The target was a putative endonuclease from the Rhizobium/Agrobacterium group, or possibly one domain of it.

Target sequence: MKGYVYILASKRNGTLYTGVTSDLPGRLFEHQNELTPGFTSRYGVKTLVWFDEYDLVTTAITREKTIKKWPRQWKLNLIEENNPEWEDISWHLMGL

The site comprised a strand running from Val49 to Tyr54, together with helix and loop residues including Leu78, Glu81, Asn82, Glu87, Ile89, Trp91 and His92. The binder was a nanobody, numbered here sequentially along its chain.

Starting sequence: QVQLQESGGGLVQPGGSLRLSCAASGFHFSNFYMSWVRQAPGEGREWVSRIGMRGGLTYYADSVKGRFTIARDNVKNTLYLLMDSLKSDDTAVYYCAREIFGRIPEDGYDYWGQGTQVTVSS

Here is the predicted structure of the unmutated complex.
Amino acid sequence: MKGYVYILASKRNGTLYTGVTSDLPGRLFEHQNELTPGFTSRYGVKTLVWFDEYDLVTTAITREKTIKKWPRQWKLNLIEENNPEWEDISWHLMGL
Amino acid sequence: QVQLQESGGGLVQPGGSLRLSCAASGFHFSNFYMSWVRQAPGEGREWVSRIGMRGGLTYYADSVKGRFTIARDNVKNTLYLLMDSLKSDDTAVYYCAREIFGRIPEDGYDYWGQGTQVTVSS
């Protein structure tokens, strides 16, 4: 079963949230509509700014735990390498 | 410095097969989606195929679906396009291109290779 690691932001250089899921479109819909109580709903962290895919969700979980422990600057570098303008990239999920 | 170098093109008969390669250097290859884009003589660029960072998500234009296979090797930093059942309409220069998530440049491809010619004729 495929897994996805993702990063949400409240805005450019804003509050970040790192997550993992087997269904990124569905999970993003939940975050954007604040359907699940938690960090993202409390701080309005809704914009998808980065993601990666894995063949196995268990590998994605391990990667997500690693990224969660990263210094903030490393997360910023990761985002900005591929998304320097901090655009909402949810449109990349079409076809998932 | 980002570099993309295509190889493996050539002349082939209809129904034949080719494998294109694109050697990547100067960046973290596994952090980027990659695409193959082709350009036939006198035509605009046509997107062919796209592959996600880990190789698990693959996308194809309708014109090549079922005939072409995109793949990547993140250890060798190489992108592949396996082309089967080639037709005269597949004659083009094939480019590999690095995709970024942002919209600058507008088409989302910030670096391109020099291209490799594929010619399908009897």
């Amino acid at each position: 079963m495929k897994g996805y690691v993702y990063i949400l932001a409240s805005k450019r250089n804003g509050t970040l949230y790192t997550g993992v899921t087997s269904d990124l479109p569905g999970r993003l819909f939940e975050h954007q509509n604040e359907l699940t109580p938690g960090f993202t709903s409390r701080y309005g962290v809704k914009t998808l700014v980065w993601f990666d895919e894995y063949d196995l969700v268990t590998t994605a979980i391990t990667r997500e735990k690693t990224i969660k422990k990263w210094p903030r600057q490393w997360k910023l570098n990761l985002i900005e390498e591929n998304n320097p303008e901090w655009e909402d990239i949810s449109w990349h999920l079409m076809g998932l | 410095q980002v570099q993309l170098q295509e190889s493996g093109g050539g002349l082939v008969q209809p129904g034949g097969s080719l494998r294109l390669s694109c050697a990547a250097s100067g960046f973290h290859f596994s952090n980027f989606y990659m695409s193959w884009v082709r350009q036939a003589p006198g035509e605009g660029r046509e997107w062919v195929s796209r592959i996600g960072m880990r190789g698990g998500l693959t996308y194809y234009a309708d014109s090549v679906k079922g005939r072409f296979t995109i793949a990547r090797d993140n250890v060798k930093n190489t992108l592949y396009l396996l082309m089967d059942s080639l037709k005269s309409d597949d004659t083009a220069v094939y480019y590999c291109a690095r995709e970024i998530f942002g919209r600058i440049p507008e088409d989302g491809y910030d670096y391109w290779g020099q291209g490799t010619q594929v010619t399908v004729s009897s």

Nothing was measured experimentally: all structures were predicted, and each effect was judged from a computed score for the interface. Every variant was made from, and compared with, the best design so far, called the reference. The first reference was the starting design, which could not be placed confidently on the target.

## Round 1: CDR2 and CDR3

The double mutation M53H/F101T was inferior by the score. It exchanged two hydrophobic binder side chains for more polar ones. Neither the variant nor the reference had a reliable pose, so contacts could not explain the difference.

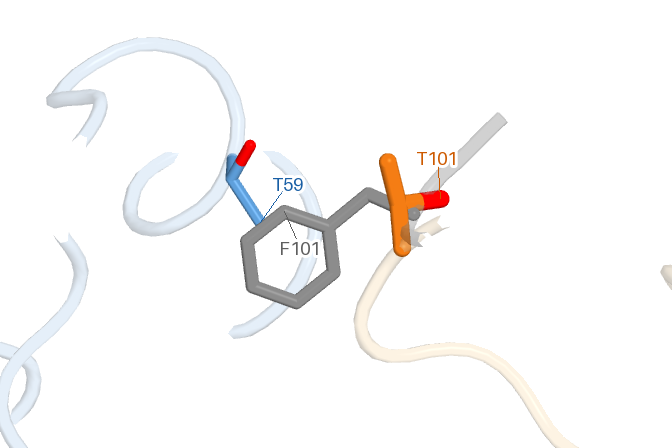
F101T is shown near target Thr59, with the old binder laid onto the new pose, the old side chain in gray, the new one in orange and the target in blue. Here and below, any dashes link polar atoms that lie close in one sampled model; the text follows the consensus of the predictions, so the two can differ.

## Round 2: Two charged residues

R54I/E99T ranked worse than the starting design. The mutations removed a positive charge from CDR2 and a negative charge from CDR3, putting β-branched residues in their place. The binder's position on the target remained uncertain.

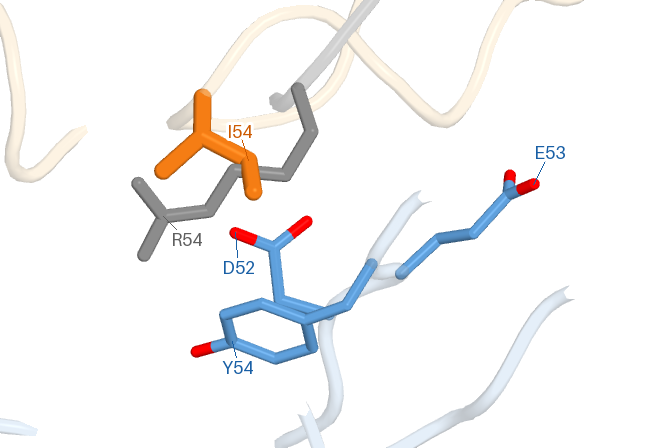
R54I is shown with target Asp52, Glu53 and Tyr54.

## Round 3: CDR1 and CDR3

Predicted binding was reduced by F32Y/R103Q. The CDR1 ring gained a hydroxyl group and the CDR3 arginine became a neutral amide, but no dependable interface emerged in which to examine either change.

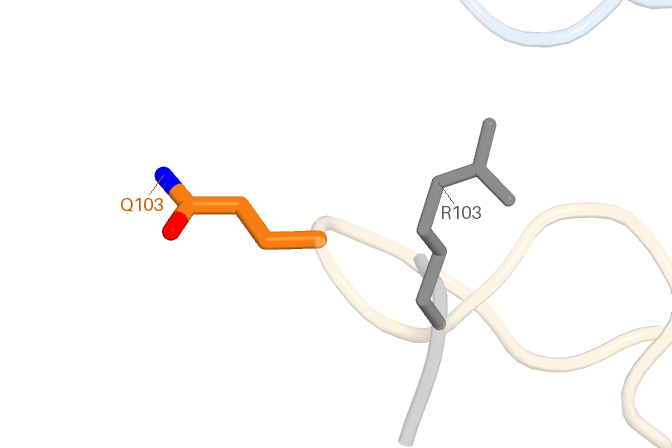
R103Q is shown with the old binder superposed on the new pose and no target residue near enough to draw.

## Round 4: Position 32

F32N was predicted to be deleterious. Because it came alone, the decline could be assigned to replacing this CDR1 ring with a small polar amide, although its structural basis was unresolved.

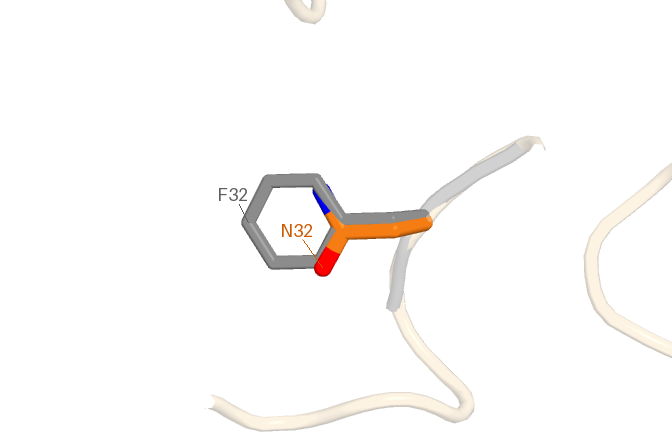
F32N is shown with the old binder overlaid on the new pose and no target residue within drawing range.

## Round 5: Position 50

R50L also ranked worse. Leucine substituted a shorter, nonpolar side chain for the charged arginine at the start of CDR2. The modelled complex was too uncertain to show why this mattered.

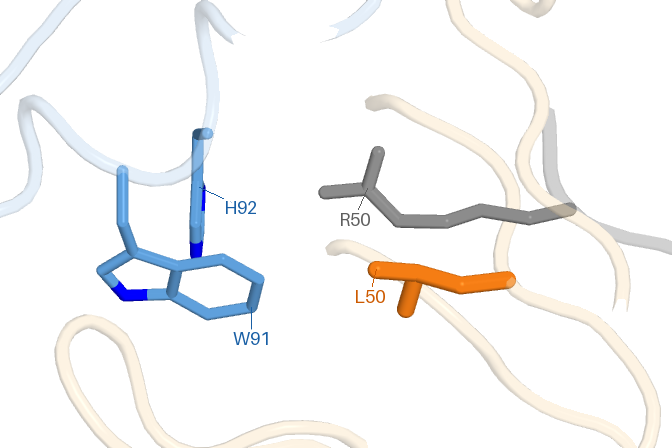
R50L is shown with target Trp91 and His92.

## Round 6: Neighbors in CDR3

The F101L/G102H variant was inferior to the reference by the score. It lost the aromatic ring at binder position 101 and gained an imidazole in place of the adjacent flexible glycine, without settling into a credible pose.

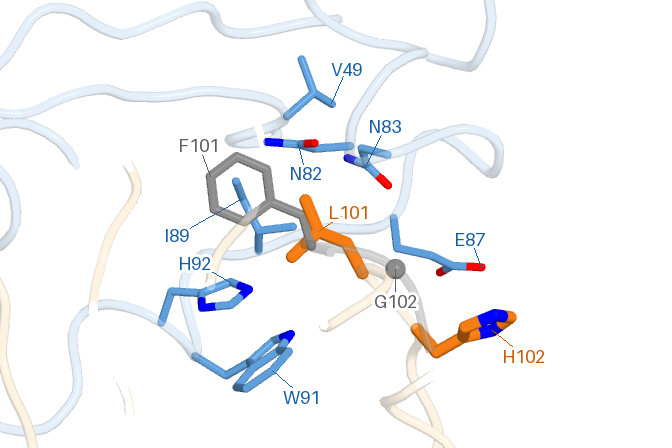
F101L/G102H is shown among target residues including Asn82, Glu87, Trp91 and His92.

## Round 7: Two aromatic residues

With Y59V/F101L, predicted binding was reduced. Rings in CDR2 and CDR3 gave way to smaller aliphatic groups, and placement stayed unreliable. As in round 6, a second mutation obscured the individual effect of F101L.

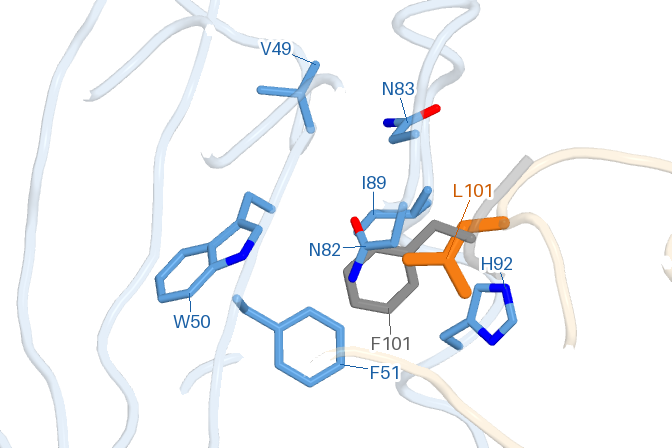
F101L is shown among target residues including Trp50, Phe51, Ile89 and His92.

## Round 8: Positions 100 and 101

I100V/F101Y was predicted to be deleterious. Both CDR3 changes were conservative, one shortening a side chain by a carbon and the other adding a hydroxyl. There were no trustworthy contacts to interpret.

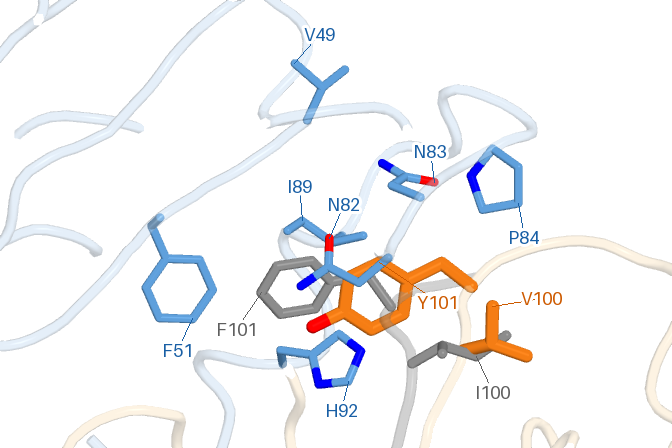
I100V/F101Y is shown with target residues including Phe51, Asn82, Pro84 and His92.

## Round 9: Positions 28 and 103

H28R/R103M ranked worse, leaving the starting design as the reference. CDR1 gained an arginine while CDR3 lost one, and the orientation of the binder was still undetermined.

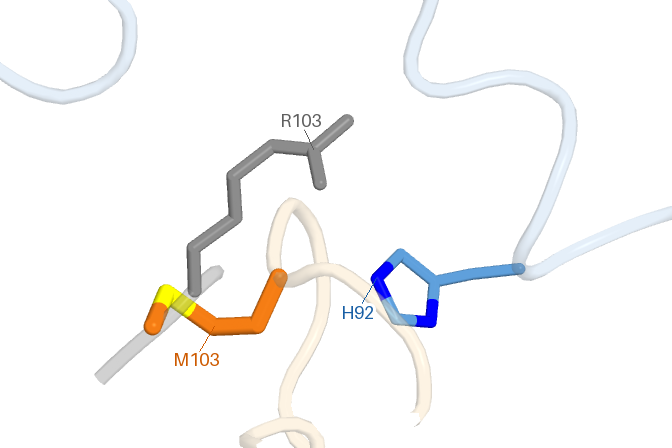
R103M is shown near target His92, with the old binder laid onto the new pose.

## Round 10: Positions 52 and 100

G52S/I100T was far superior by the score and became the reference. The binder now adopted a confident pose. In CDR2, Ser52 lay against target Glu53 and hydrogen-bonded to its backbone, while Thr100 in CDR3 only grazed target Asn82 and His92.

A small hydroxyl side chain is well suited to reaching an exposed strand backbone, and threonine may have fitted its polar surroundings better than isoleucine. Since the mutations arrived together, neither could be credited alone.

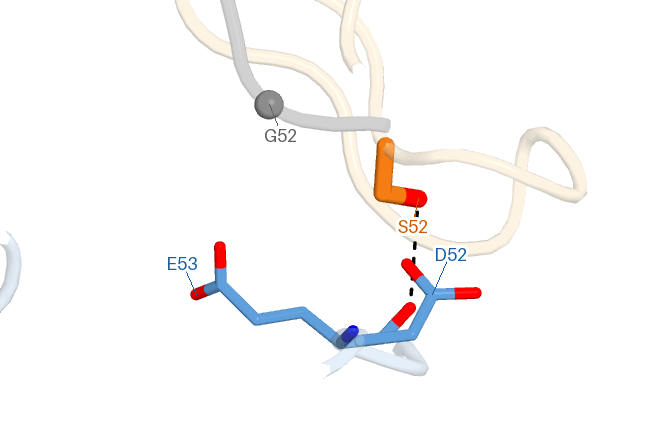
G52S is shown with target Asp52 and Glu53.

## Round 11: CDR1 and CDR2

F32M/R50S ranked far worse than the new reference. Binder Phe32 had rested against target Glu81 and Asn82, while binder Arg50 had formed a salt bridge with target Glu53 and touched Leu96. The variant could no longer be placed reliably. Loss of the flat ring, the charge pair or both might have been responsible.

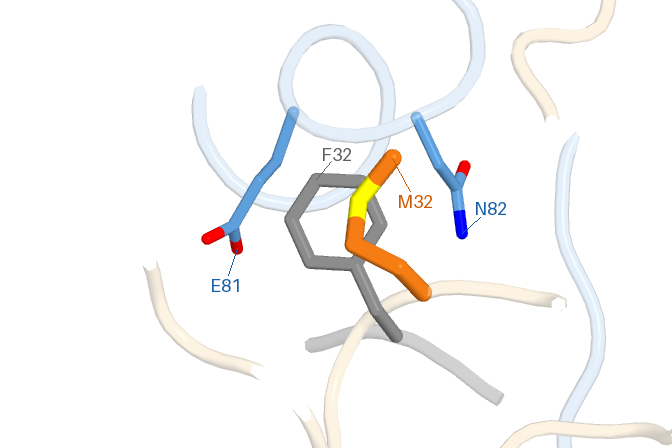
F32M is shown with target Glu81 and Asn82.

## Round 12: Two hydrophobic residues

Predicted binding was sharply reduced by F32N/M53R. In the reference, binder Met53 packed against target Trp50 and Asp52, with its backbone hydrogen-bonded to the latter, and binder Phe32 covered target Glu81 and Asn82. With both made polar, the pose became uncertain. Arginine might seem a natural partner for the aspartate, but the result suggested that nonpolar packing mattered at one or both positions.

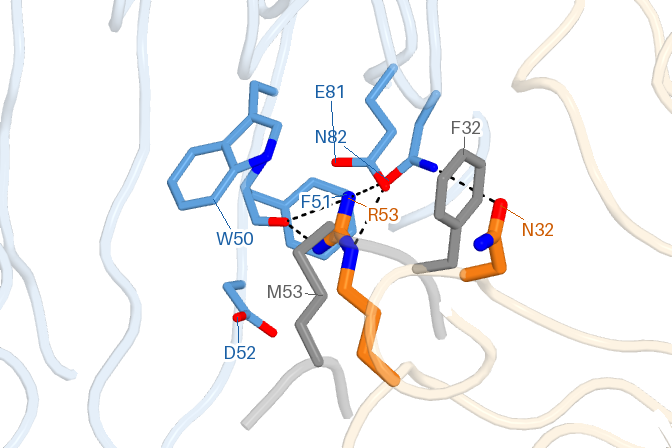
F32N/M53R is shown with target Trp50, Phe51, Asp52, Glu81 and Asn82.

## Round 13: Positions 99 and 100

E99D/T100Y was predicted to be strongly deleterious. Binder Glu99 and Thr100 had made only glancing contact with target Asn82, and the threonine also with His92, so these contacts hardly explained the loss of a defined pose. The bulky tyrosine or the shorter acid may instead have disturbed the shape of CDR3.

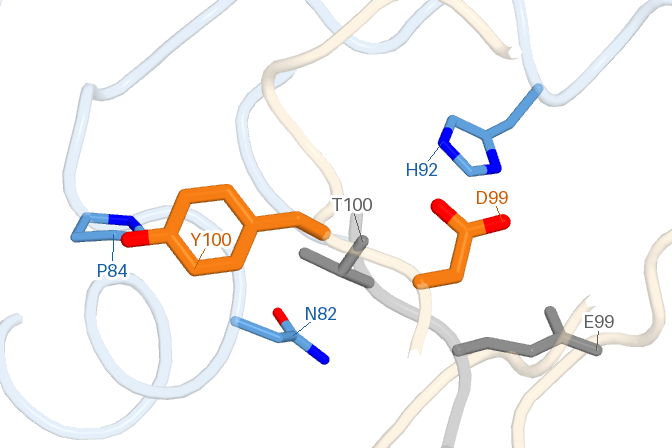
E99D/T100Y is shown with target Asn82, Pro84 and His92.

## Round 14: Position 33

The single mutation Y33V was far inferior by the score. Tyr33 in CDR1 had packed against target Asp52 and Glu53 and hydrogen-bonded to both the backbone and side chain of that glutamate. Valine has neither the reach nor the hydroxyl of tyrosine, which probably explained why no confident pose remained.

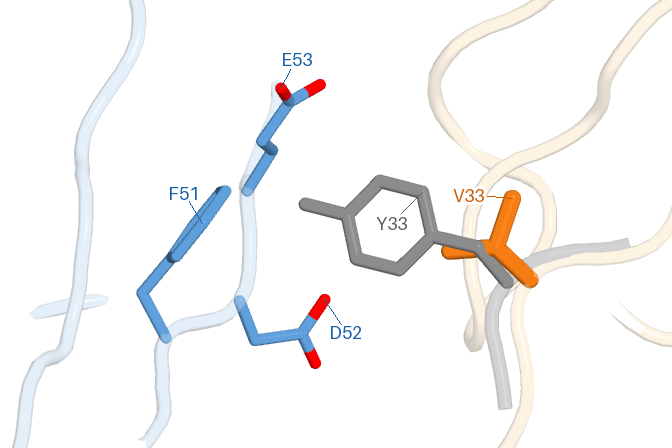
Y33V is shown with target Phe51, Asp52 and Glu53.

## Round 15: Positions 31 and 101

N31H/F101N ranked far worse. Binder Asn31 had touched target Leu78 and hydrogen-bonded to Glu81 and, through its own backbone, to Asn82. Binder Phe101 had nestled among target Trp50, Phe51, Asn82, Asn83, Ile89 and His92, with its backbone hydrogen-bonded to Asn82 and His92.

The variant had no dependable pose. A small amide would be expected to fill this partly hydrophobic pocket poorly, although the larger histidine in CDR1 could also have contributed.

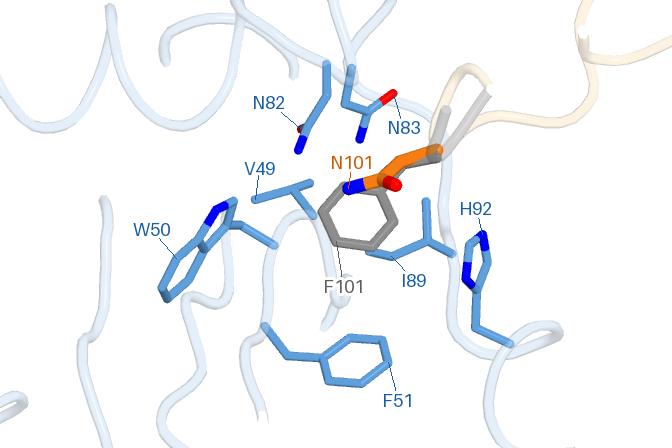
F101N is shown among target residues including Trp50, Phe51, Asn82, Ile89 and His92.

## Round 16: Positions 28 and 102

H28P/G102K greatly reduced predicted binding, and the placement became uncertain. Binder His28 had lain against target Glu81, hydrogen-bonding through both side chain and backbone, whereas proline can donate a hydrogen bond from neither. Binder Gly102 had just brushed target Asn82, Glu87 and Trp91, and a lysine there may have crowded the interface or strained the loop. The two effects were not separated.

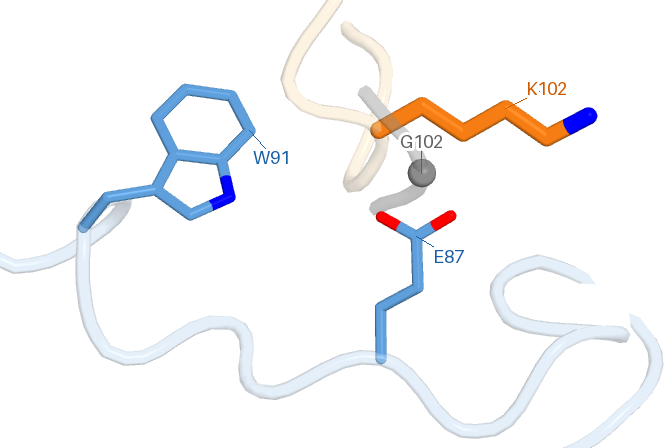
G102K is shown with target Glu87 and Trp91.

## Round 17: Position 54

R54Y was predicted to be beneficial and was carried forward. Arg54 in CDR2 had packed against target Tyr54 and Arg63, bringing like charges together. The new tyrosine kept the backbone hydrogen bond to target Asp52 and lay against target Tyr54 and Thr59. Relief of repulsion, with packing preserved, was a plausible explanation.

The gain came despite losses elsewhere: binder Tyr33 no longer packed against target Asp52, binder Arg50 lost its salt bridge to target Glu53, and binder Gly56 lost its backbone hydrogen bond to target Asp55. Those contacts were apparently dispensable in this variant.

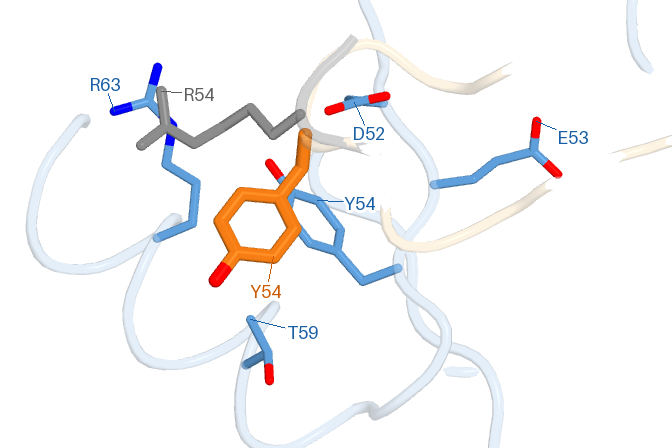
R54Y is shown with target Asp52, Glu53, Tyr54, Thr59 and Arg63.

## Round 18: Two CDR2 residues

S52Y/Y59N was inferior by the score and was not retained. Binder Tyr52 still touched target Glu53 but lacked serine's hydrogen bond to its backbone. Binder Tyr59 had hydrogen-bonded to target Lys2 and Glu53 and packed against the latter, whereas the shorter asparagine made no consistent contact.

Other residues responded too. Binder Tyr33 gained a hydrogen bond to target Asp52 but lost its packing and side-chain hydrogen bond with Glu53, and the backbone of binder His28 released target Glu81. Erosion of the network around target Glu53 probably contributed to the decline.

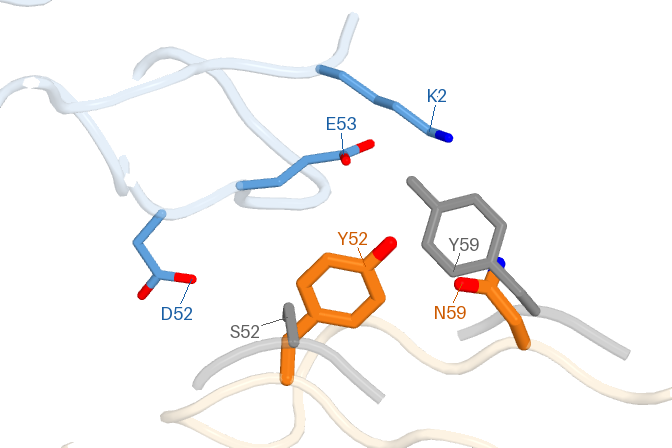
S52Y/Y59N is shown with target Lys2, Asp52 and Glu53.

## Round 19: Positions 57 and 103

Predicted binding was improved by L57I/R103K, and both mutations were kept. Ile57 in CDR2 contacted target Lys2, Glu53, Tyr54 and Asp55, just as leucine had. Lys103 in CDR3 preserved arginine's backbone hydrogen bond to target Glu87 and its contact with Trp91, and added packing against Glu87. A subtly closer fit at either position could have accounted for the gain.

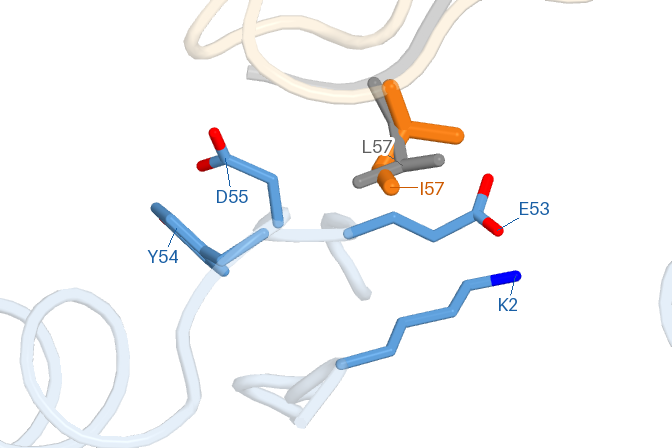
L57I is shown with target Lys2, Glu53, Tyr54 and Asp55.

## The resulting design

The best design overall was that of round 19, carrying G52S/R54Y/L57I/I100T/R103K. It ranked far better than the starting design and had a confidently predicted interface, in which binder Thr100 hydrogen-bonded to the backbone of target Asn82.

Final sequence: QVQLQESGGGLVQPGGSLRLSCAASGFHFSNFYMSWVRQAPGEGREWVSRISMYGGITYYADSVKGRFTIARDNVKNTLYLLMDSLKSDDTAVYYCARETFGKIPEDGYDYWGQGTQVTVSS

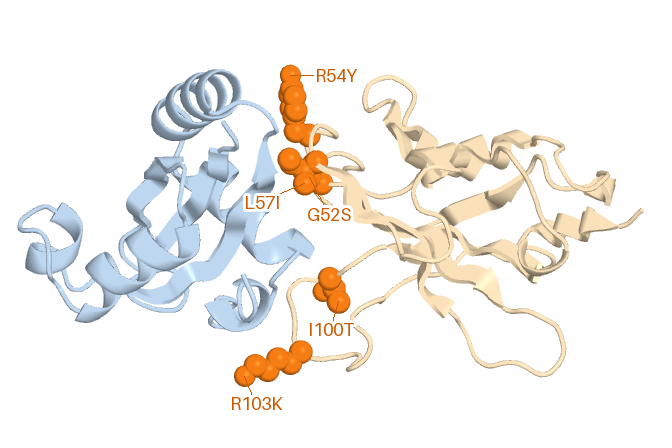
The whole final complex is shown with the target in pale blue, the binder in pale orange and side chains that differ from the start as orange spheres.

Along the target strand, the predictions favored hydroxyl groups on binder Tyr33, Ser52 and Tyr59, gathered around target Glu53. Of these, only Tyr33 was tested alone. Nonpolar packing from binder Met53 and Ile57 accompanied them, and binder position 54 was better served by a neutral aromatic residue than by a positive charge near target Arg63.

Across the rest of the site, the favored designs held target Glu81 and Asn82 with the hydrogen-bonding residues His28 and Asn31 and the ring of Phe32, all in CDR1. In CDR3, they combined a small polar Thr100, a pocket-filling Phe101 and a flexible Gly102, with Lys103 lying against target Glu87 and Trp91.

The predictions argued against shrinking the binder's aromatic residues at 32, 33, 59 and 101, adding bulk at 52, 100 or 102, and introducing proline at 28 or a positive charge at 53. Most of these cautions rested on paired mutations and therefore applied most firmly to the combinations tested.